A nanobody at the helical surface of a Bacillota nucleotidyltransferase

An asparagine on one of the target's helices, next to a patch of leucines, hydrogen-bonds directly to the main chain of the nanobody examined here. The target is a nucleotidyltransferase domain-containing protein from Bacillota. All structures and outcomes below are computed predictions, and binding has not been measured.

The target sequence is: MSKEVVQVRILELNHILEELRSALCHIFGNKLNHIWLYGSYARGDNDEESDLDILALVDLSKNELAAYRREVSDLSSELDLQYGVLLSIKLQDTETFHRYSDSLPFFQNVIKEGISIV

The starting nanobody is: QVQLQESGGGLVQAGGSLRLSCAASGRTSSTYAMGWFRQAPGKEREFVATVIVSNGLTVYADFVKGRFTLSRDNAKNMVYLQMNSLKPEDTAVYYCGALERPGGLFSPELVDYWGQGTQVTVSS

Here is the predicted structure of the unmutated complex.
Amino acid sequence: MSKEVVQVRILELNHILEELRSALCHIFGNKLNHIWLYGSYARGDNDEESDLDILALVDLSKNELAAYRREVSDLSSELDLQYGVLLSIKLQDTETFHRYSDSLPFFQNVIKEGISIV
Amino acid sequence: QVQLQESGGGLVQAGGSLRLSCAASGRTSSTYAMGWFRQAPGKEREFVATVIVSNGLTVYADFVKGRFTLSRDNAKNMVYLQMNSLKPEDTAVYYCGALERPGGLFSPELVDYWGQGTQVTVSS
């Protein structure tokens, strides 16, 4: 892999994540509790087919979160198209995350290996 | 197995800039992340900035506030910390650290290799 290709991809990842953080902050405002990057990108073993896995913790109920799925899906599609990535954004209510963070393997794995970008 | 050598520390007046360098040598192919930590007198070593070497994801401590920039030269196994707008509270020994495994990005306790440190002193 050439230096130029590697440097371009490095700059794009950090830029993509900052743009994502800003957009989620715009959508959820002060209800946005936390954004976790997890999966292969957080572990550093990602490839060109890997999803960019995001867990957004939001201080809203499950029912309230359902109303945002279309808007977040549209954001994901826009960034996917713009940057050629495979964003996978999961919305999670903060209450459920904290209630099960010590018992559900998925939440435990996010805490253990994830990287907080908020 | 990995040796880290810091350079670039020194004495600088408040508002000034320094650029720290860290050269990695030895068996570097298994390195997950490299970065900078610092330790002020009487304080514990704390996270400053780290980069995942394979994909370039860079994470900064909150106190950086855009004043420091981490960069990496993959071909030379070099990591740089450009420190601008330095304040007296930035005075510390700065350590280069390397991690072989995920899960220790912010935790000095989980860093696998340390350099010997370089002193940064910021006078008012």

Positions are numbered sequentially along each chain, without an antibody numbering scheme. The asparagine is target N14, and its partners are binder G56 and T58 in CDR2. In the same loop, S54 and N55 hydrogen-bond to the target's turn between Y41 and N46. Binder Y32 in CDR1 and P102 in CDR3 rest against target R43, while binder L57 and L105 meet target I115. Each variant is made from, and compared with, the best design so far, called the working design.

The first edit is F to Q at position 106, in CDR3, and predicted affinity increases. The phenylalanine only grazes target I115, whereas the glutamine lies against target S116 and hydrogen-bonds to its backbone. Binder L57 also gains contact with target L13. An amide probably suits the available backbone of this strand better than a ring with little to cover. This variant becomes the working design.

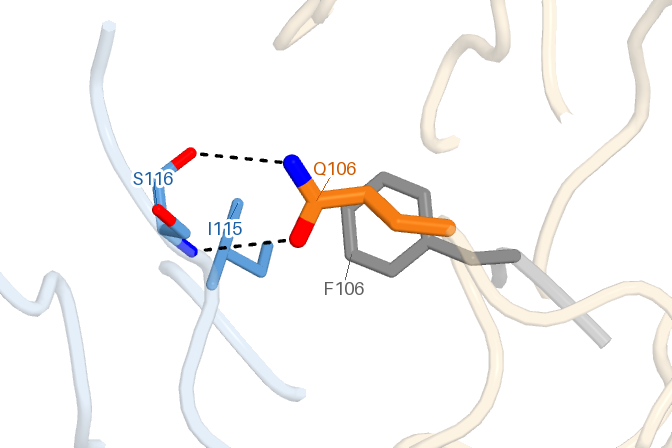
F to Q at position 106 beside target I115 and S116, with the old side chain in gray, the new one in orange and target residues in blue. Dashes in these pictures mark polar contacts in a single prediction; the text follows the consensus of the predictions, so the two can differ.

With T to I at position 31, in CDR1, computed binding is essentially unchanged. Neither side chain makes lasting contact with the target, so the added hydrophobic surface seems to have nothing to bury against. The edit is not kept.

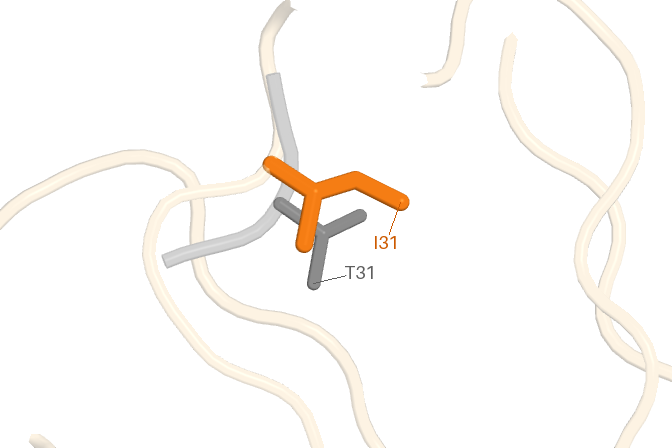
T to I at position 31, with no target residue near enough to be drawn.

The neighbouring edit, Y to N at position 32, makes predicted binding weaker. Tyrosine hydrogen-bonds to the backbone of target A42 and leans on R43. Asparagine finds a hydrogen bond to the R43 backbone instead but loses the packing, which suggests that a polar group alone cannot replace the ring. Tyrosine stays.

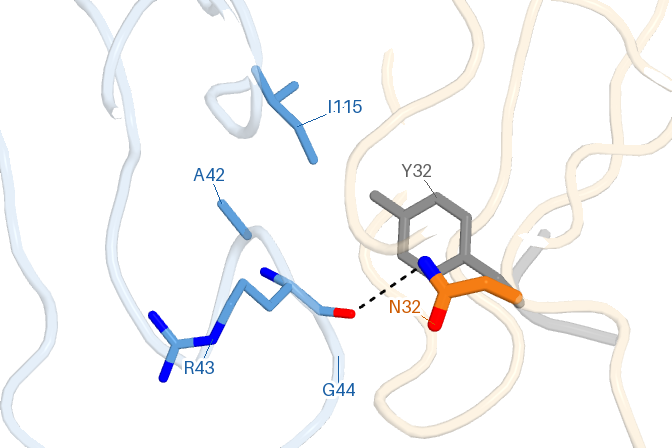
Y to N at position 32, with target A42, R43, G44 and I115.

A variant carrying L to I at position 57, in CDR2, is expected to be a stronger binder. In the working design, the leucine touches target L13, L17, L37 and I115. Isoleucine keeps the target's leucines and exchanges I115 for Y41. The two side chains are isomers, so the gain probably reflects shape, with a branch nearer the backbone fitting this hydrophobic pocket better. The edit is carried forward.

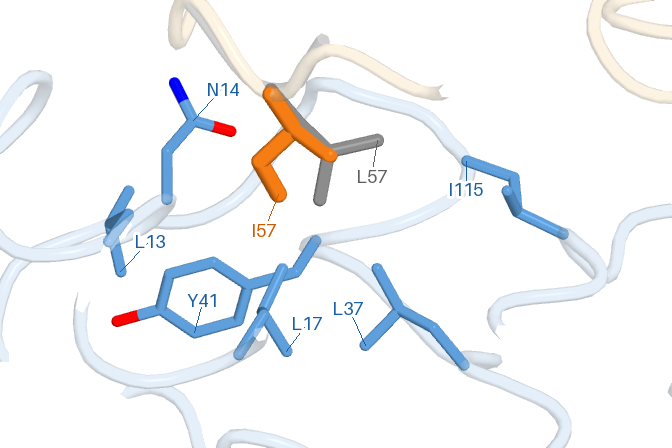
L to I at position 57 among target L13, N14, L17, L37, Y41 and I115.

After G to P at position 56, computed binding goes down sharply. The glycine's backbone hydrogen-bonds to target N14, while the proline variant cannot be placed on the target with confidence. Proline has no backbone amide hydrogen and little conformational freedom, and either could disrupt this turn of CDR2. Glycine is retained.

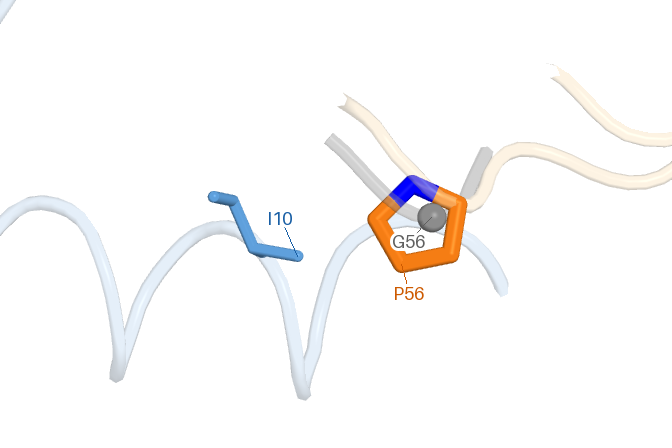
G to P at position 56, near target I10.

Changing Y to D at position 32 gives a large decrease in predicted affinity. The tyrosine's hydrogen bond to target A42 and its packing on R43 disappear, and aspartate forms no stable contact in their place. A nearby arginine thus does not guarantee a salt bridge, perhaps because the acid is too short or points the wrong way. The edit is dropped.

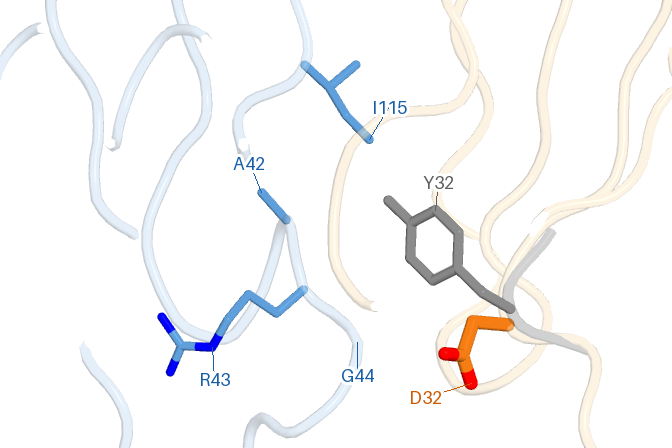
Y to D at position 32, with target A42, R43, G44 and I115.

With Q to P at position 106, predicted binding is much weaker. Proline loses the hydrogen bond to target S116 and makes no lasting contact of its own. Binder L105 also leaves target I115, although binder G104 gains a main-chain hydrogen bond with target I111. These changes suggest that proline reshapes CDR3 as well as removing a useful amide. Glutamine remains.

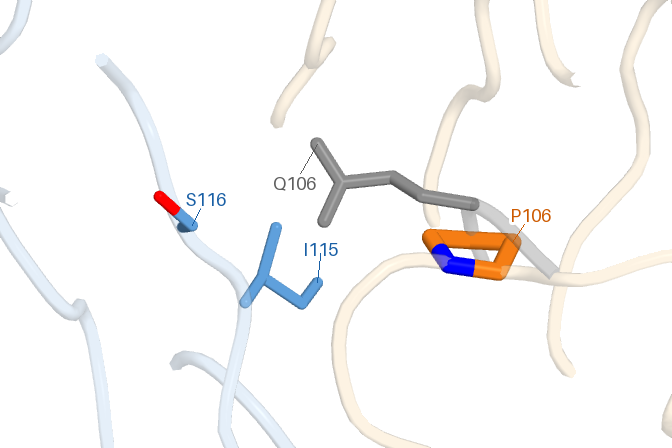
Q to P at position 106, beside target I115 and S116.

The edit G to D at position 103, also in CDR3, lowers computed binding steeply. Glycine sits at the fringe of target K112 and E113, and the aspartate variant has no reliably predicted placement. So light a contact does not explain the loss, though the loop may need glycine's flexibility or small size. The working design is unchanged.

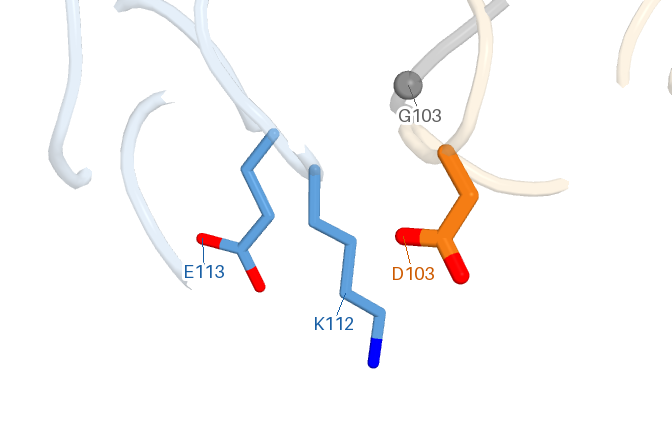
G to D at position 103, near target K112 and E113.

A variant with N to R at position 55, in CDR2, is expected to be a far weaker binder. Asparagine hydrogen-bonds to the backbone of target Y41 and to N46, whereas with arginine the model settles on no dependable complex. A long, charged side chain probably cannot fit where the compact amide does. The edit is discarded.

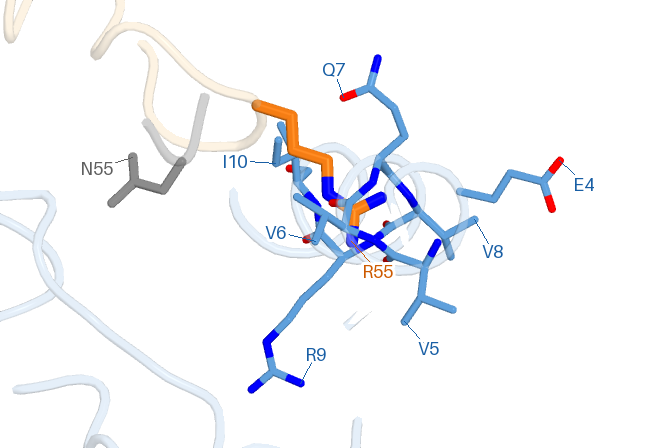
N to R at position 55, laid onto the earlier design's pose, with target residues E4 to I10.

For Y to K at position 32, predicted affinity decreases. Lysine keeps neither the hydrogen bond to target A42 nor the packing on R43. Asparagine, aspartate and lysine all lack the aromatic ring, which is the likely common cause of their losses, although the contacts do not show why aspartate costs most. Tyrosine is again kept.

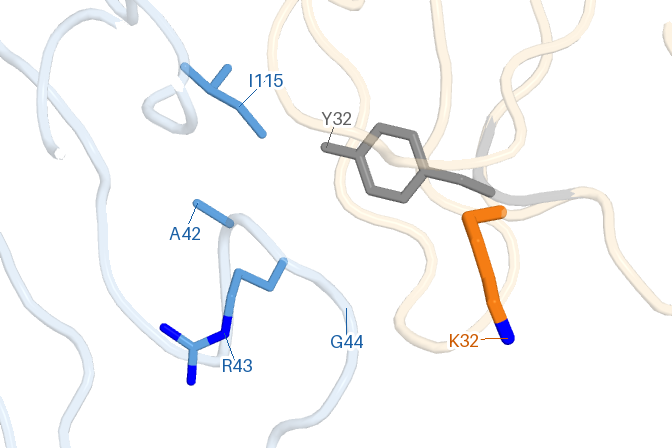
Y to K at position 32, with target A42, R43, G44 and I115.

Substituting I to F at position 57 makes predicted binding far weaker. The ring still meets target L13, L17 and L37, but it leaves Y41 for I115 and I117. The nanobody shifts on the target, and binder G56 loses its hydrogen bond to N14. The ring appears too bulky for the pocket, finding new hydrophobic partners at the expense of the loop's alignment. Isoleucine stays.

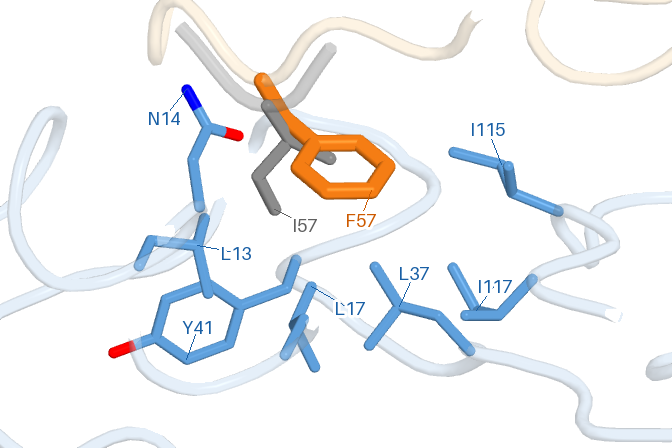
I to F at position 57 among target L13, N14, L17, L37, Y41, I115 and I117.

With I to T at position 57, computed binding goes down heavily. Isoleucine's packing on target L13, L17, L37 and Y41 gives way to an uncertain placement of the whole binder. Threonine shares the branch near the backbone but is smaller and polar, so the pocket seems to need nonpolar volume as well as shape. This edit is set aside.

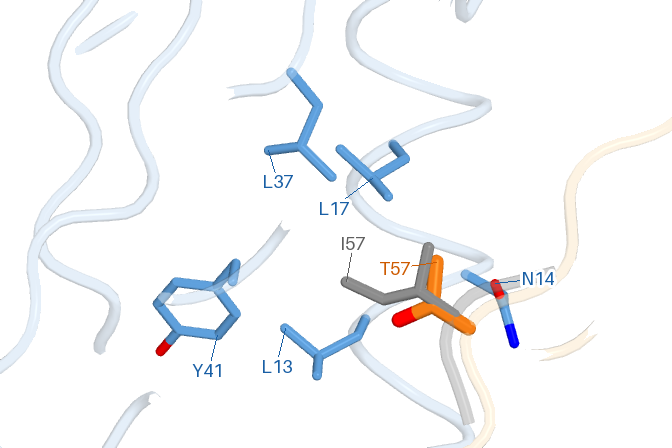
I to T at position 57, laid onto the earlier design's pose, with target L13, N14, L17, L37 and Y41.

The next variant combines S to L at position 54 with G to A at position 103, and predicted affinity decreases greatly. Beforehand, the serine hydrogen-bonds to the backbone of target G44 and the glycine brushes K112 and E113. Afterwards, no trustworthy complex emerges. Leucine removes a hydroxyl and alanine restricts a loop, but the loss cannot be assigned to either edit. Neither is kept.

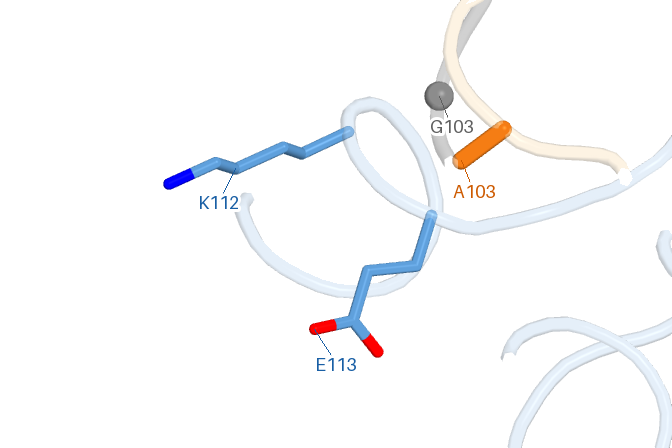
G to A at position 103, one of the paired edits, near target K112 and E113.

On its own, G to R at position 103 is expected to give a weaker binder. Arginine only skims target K112 and forms no salt bridge with E113. Elsewhere, binder K65 comes close to target R21, a possibly unfavorable pairing of positive charges. Since side chains of both charges lower predicted binding here, a preference for glycine itself is the simpler inference, and glycine is retained.

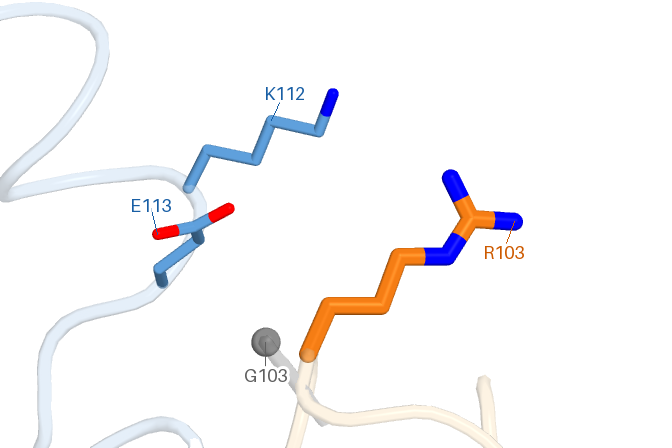
G to R at position 103, near target K112 and E113.

Following N to K at position 55, predicted binding is much weaker. As with arginine, the complex becomes uncertain, leaving no evident substitute for the hydrogen bonds to target Y41 and N46. Both results suggest that length and positive charge are poor replacements for an amide that can donate and accept at short range. Asparagine remains.

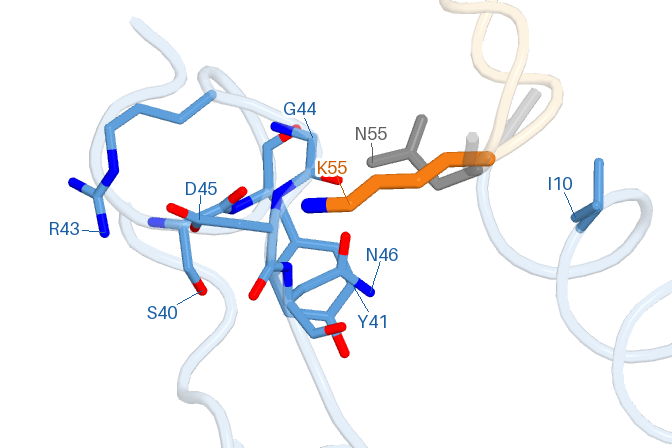
N to K at position 55, laid onto the earlier design's pose, with target I10, S40, Y41 and R43 to N46.

The edit T to N at position 58, in CDR2, leaves predicted affinity about level. The hydrogen bond to target N14 survives, as might be expected of one made by the binder's backbone. Asparagine adds some packing against N14 without evident benefit, and the working design keeps threonine.

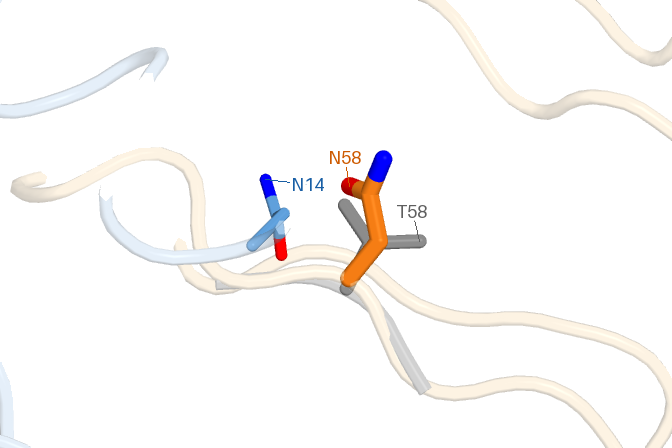
T to N at position 58, beside target N14.

When T to I at position 31 is paired with L to V at position 105, computed binding goes up. Position 31 still has no stable partner, and valine rests on target I115 just as leucine does. The isoleucine was neutral in an earlier background, which points toward the valine, but that edit is not tested alone and the contacts do not explain the gain. Both edits enter the working design.

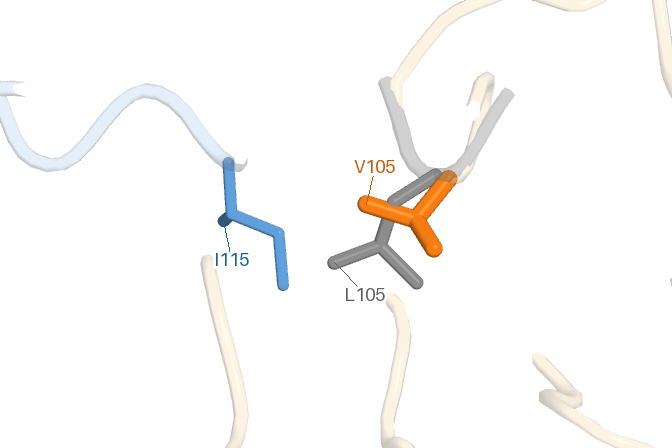
L to V at position 105, one of the paired edits, beside target I115.

With S to P at position 54, predicted affinity decreases. Proline lies against target G44 but loses the serine's hydrogen bond to that backbone. Leucine, tried only in a pair, also lacks a hydroxyl, so both results are consistent with a preference for a small polar side chain. Serine is kept.

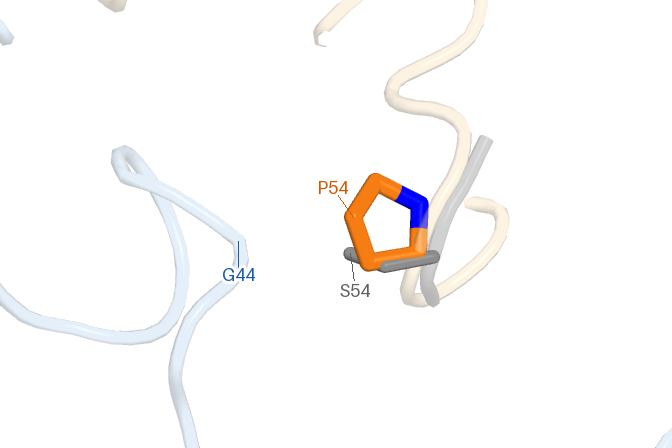
S to P at position 54, beside target G44.

The best design overall carries T to I at position 31, L to I at position 57, L to V at position 105 and F to Q at position 106. Its interface is modelled with confidence, and it is expected to be a much stronger binder than the starting nanobody.

Its sequence is: QVQLQESGGGLVQAGGSLRLSCAASGRTSSIYAMGWFRQAPGKEREFVATVIVSNGITVYADFVKGRFTLSRDNAKNMVYLQMNSLKPEDTAVYYCGALERPGGVQSPELVDYWGQGTQVTVSS

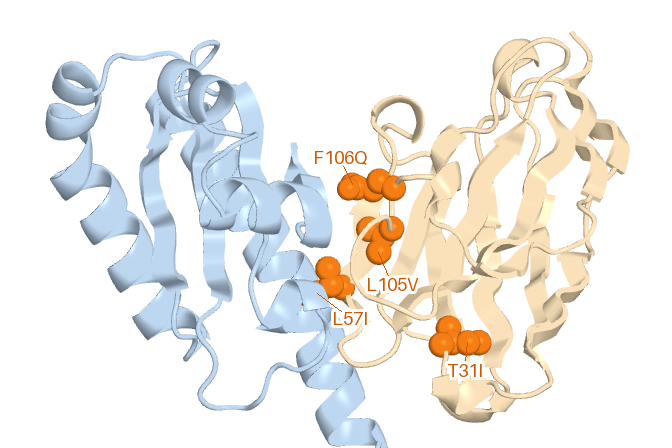
The final complex, with the target in pale blue, the binder in pale orange and side chains that differ from the start as orange spheres.

Against this target, the predictions favor an interface built on CDR2. Binder position 57 does best with isoleucine, a medium-sized nonpolar side chain, in the pocket of target L13, L17, L37 and Y41. Around it, serine at 54 and asparagine at 55 supply short hydrogen bonds to the target's turn, while the backbone of G56 and position 58 holds target N14. Tyrosine is preferred at 32, against target A42 and R43. In CDR3, the predictions favor glycine at 103, an aliphatic side chain such as valine at 105 against target I115, and glutamine at 106 to reach the S116 backbone. Positions 31 and 58 tolerate the changes tried. Predicted binding suffers with a bulky or polar residue at 57, a long basic one at 55, charge at 103, loss of the tyrosine at 32, and proline at 54, 56 or 106.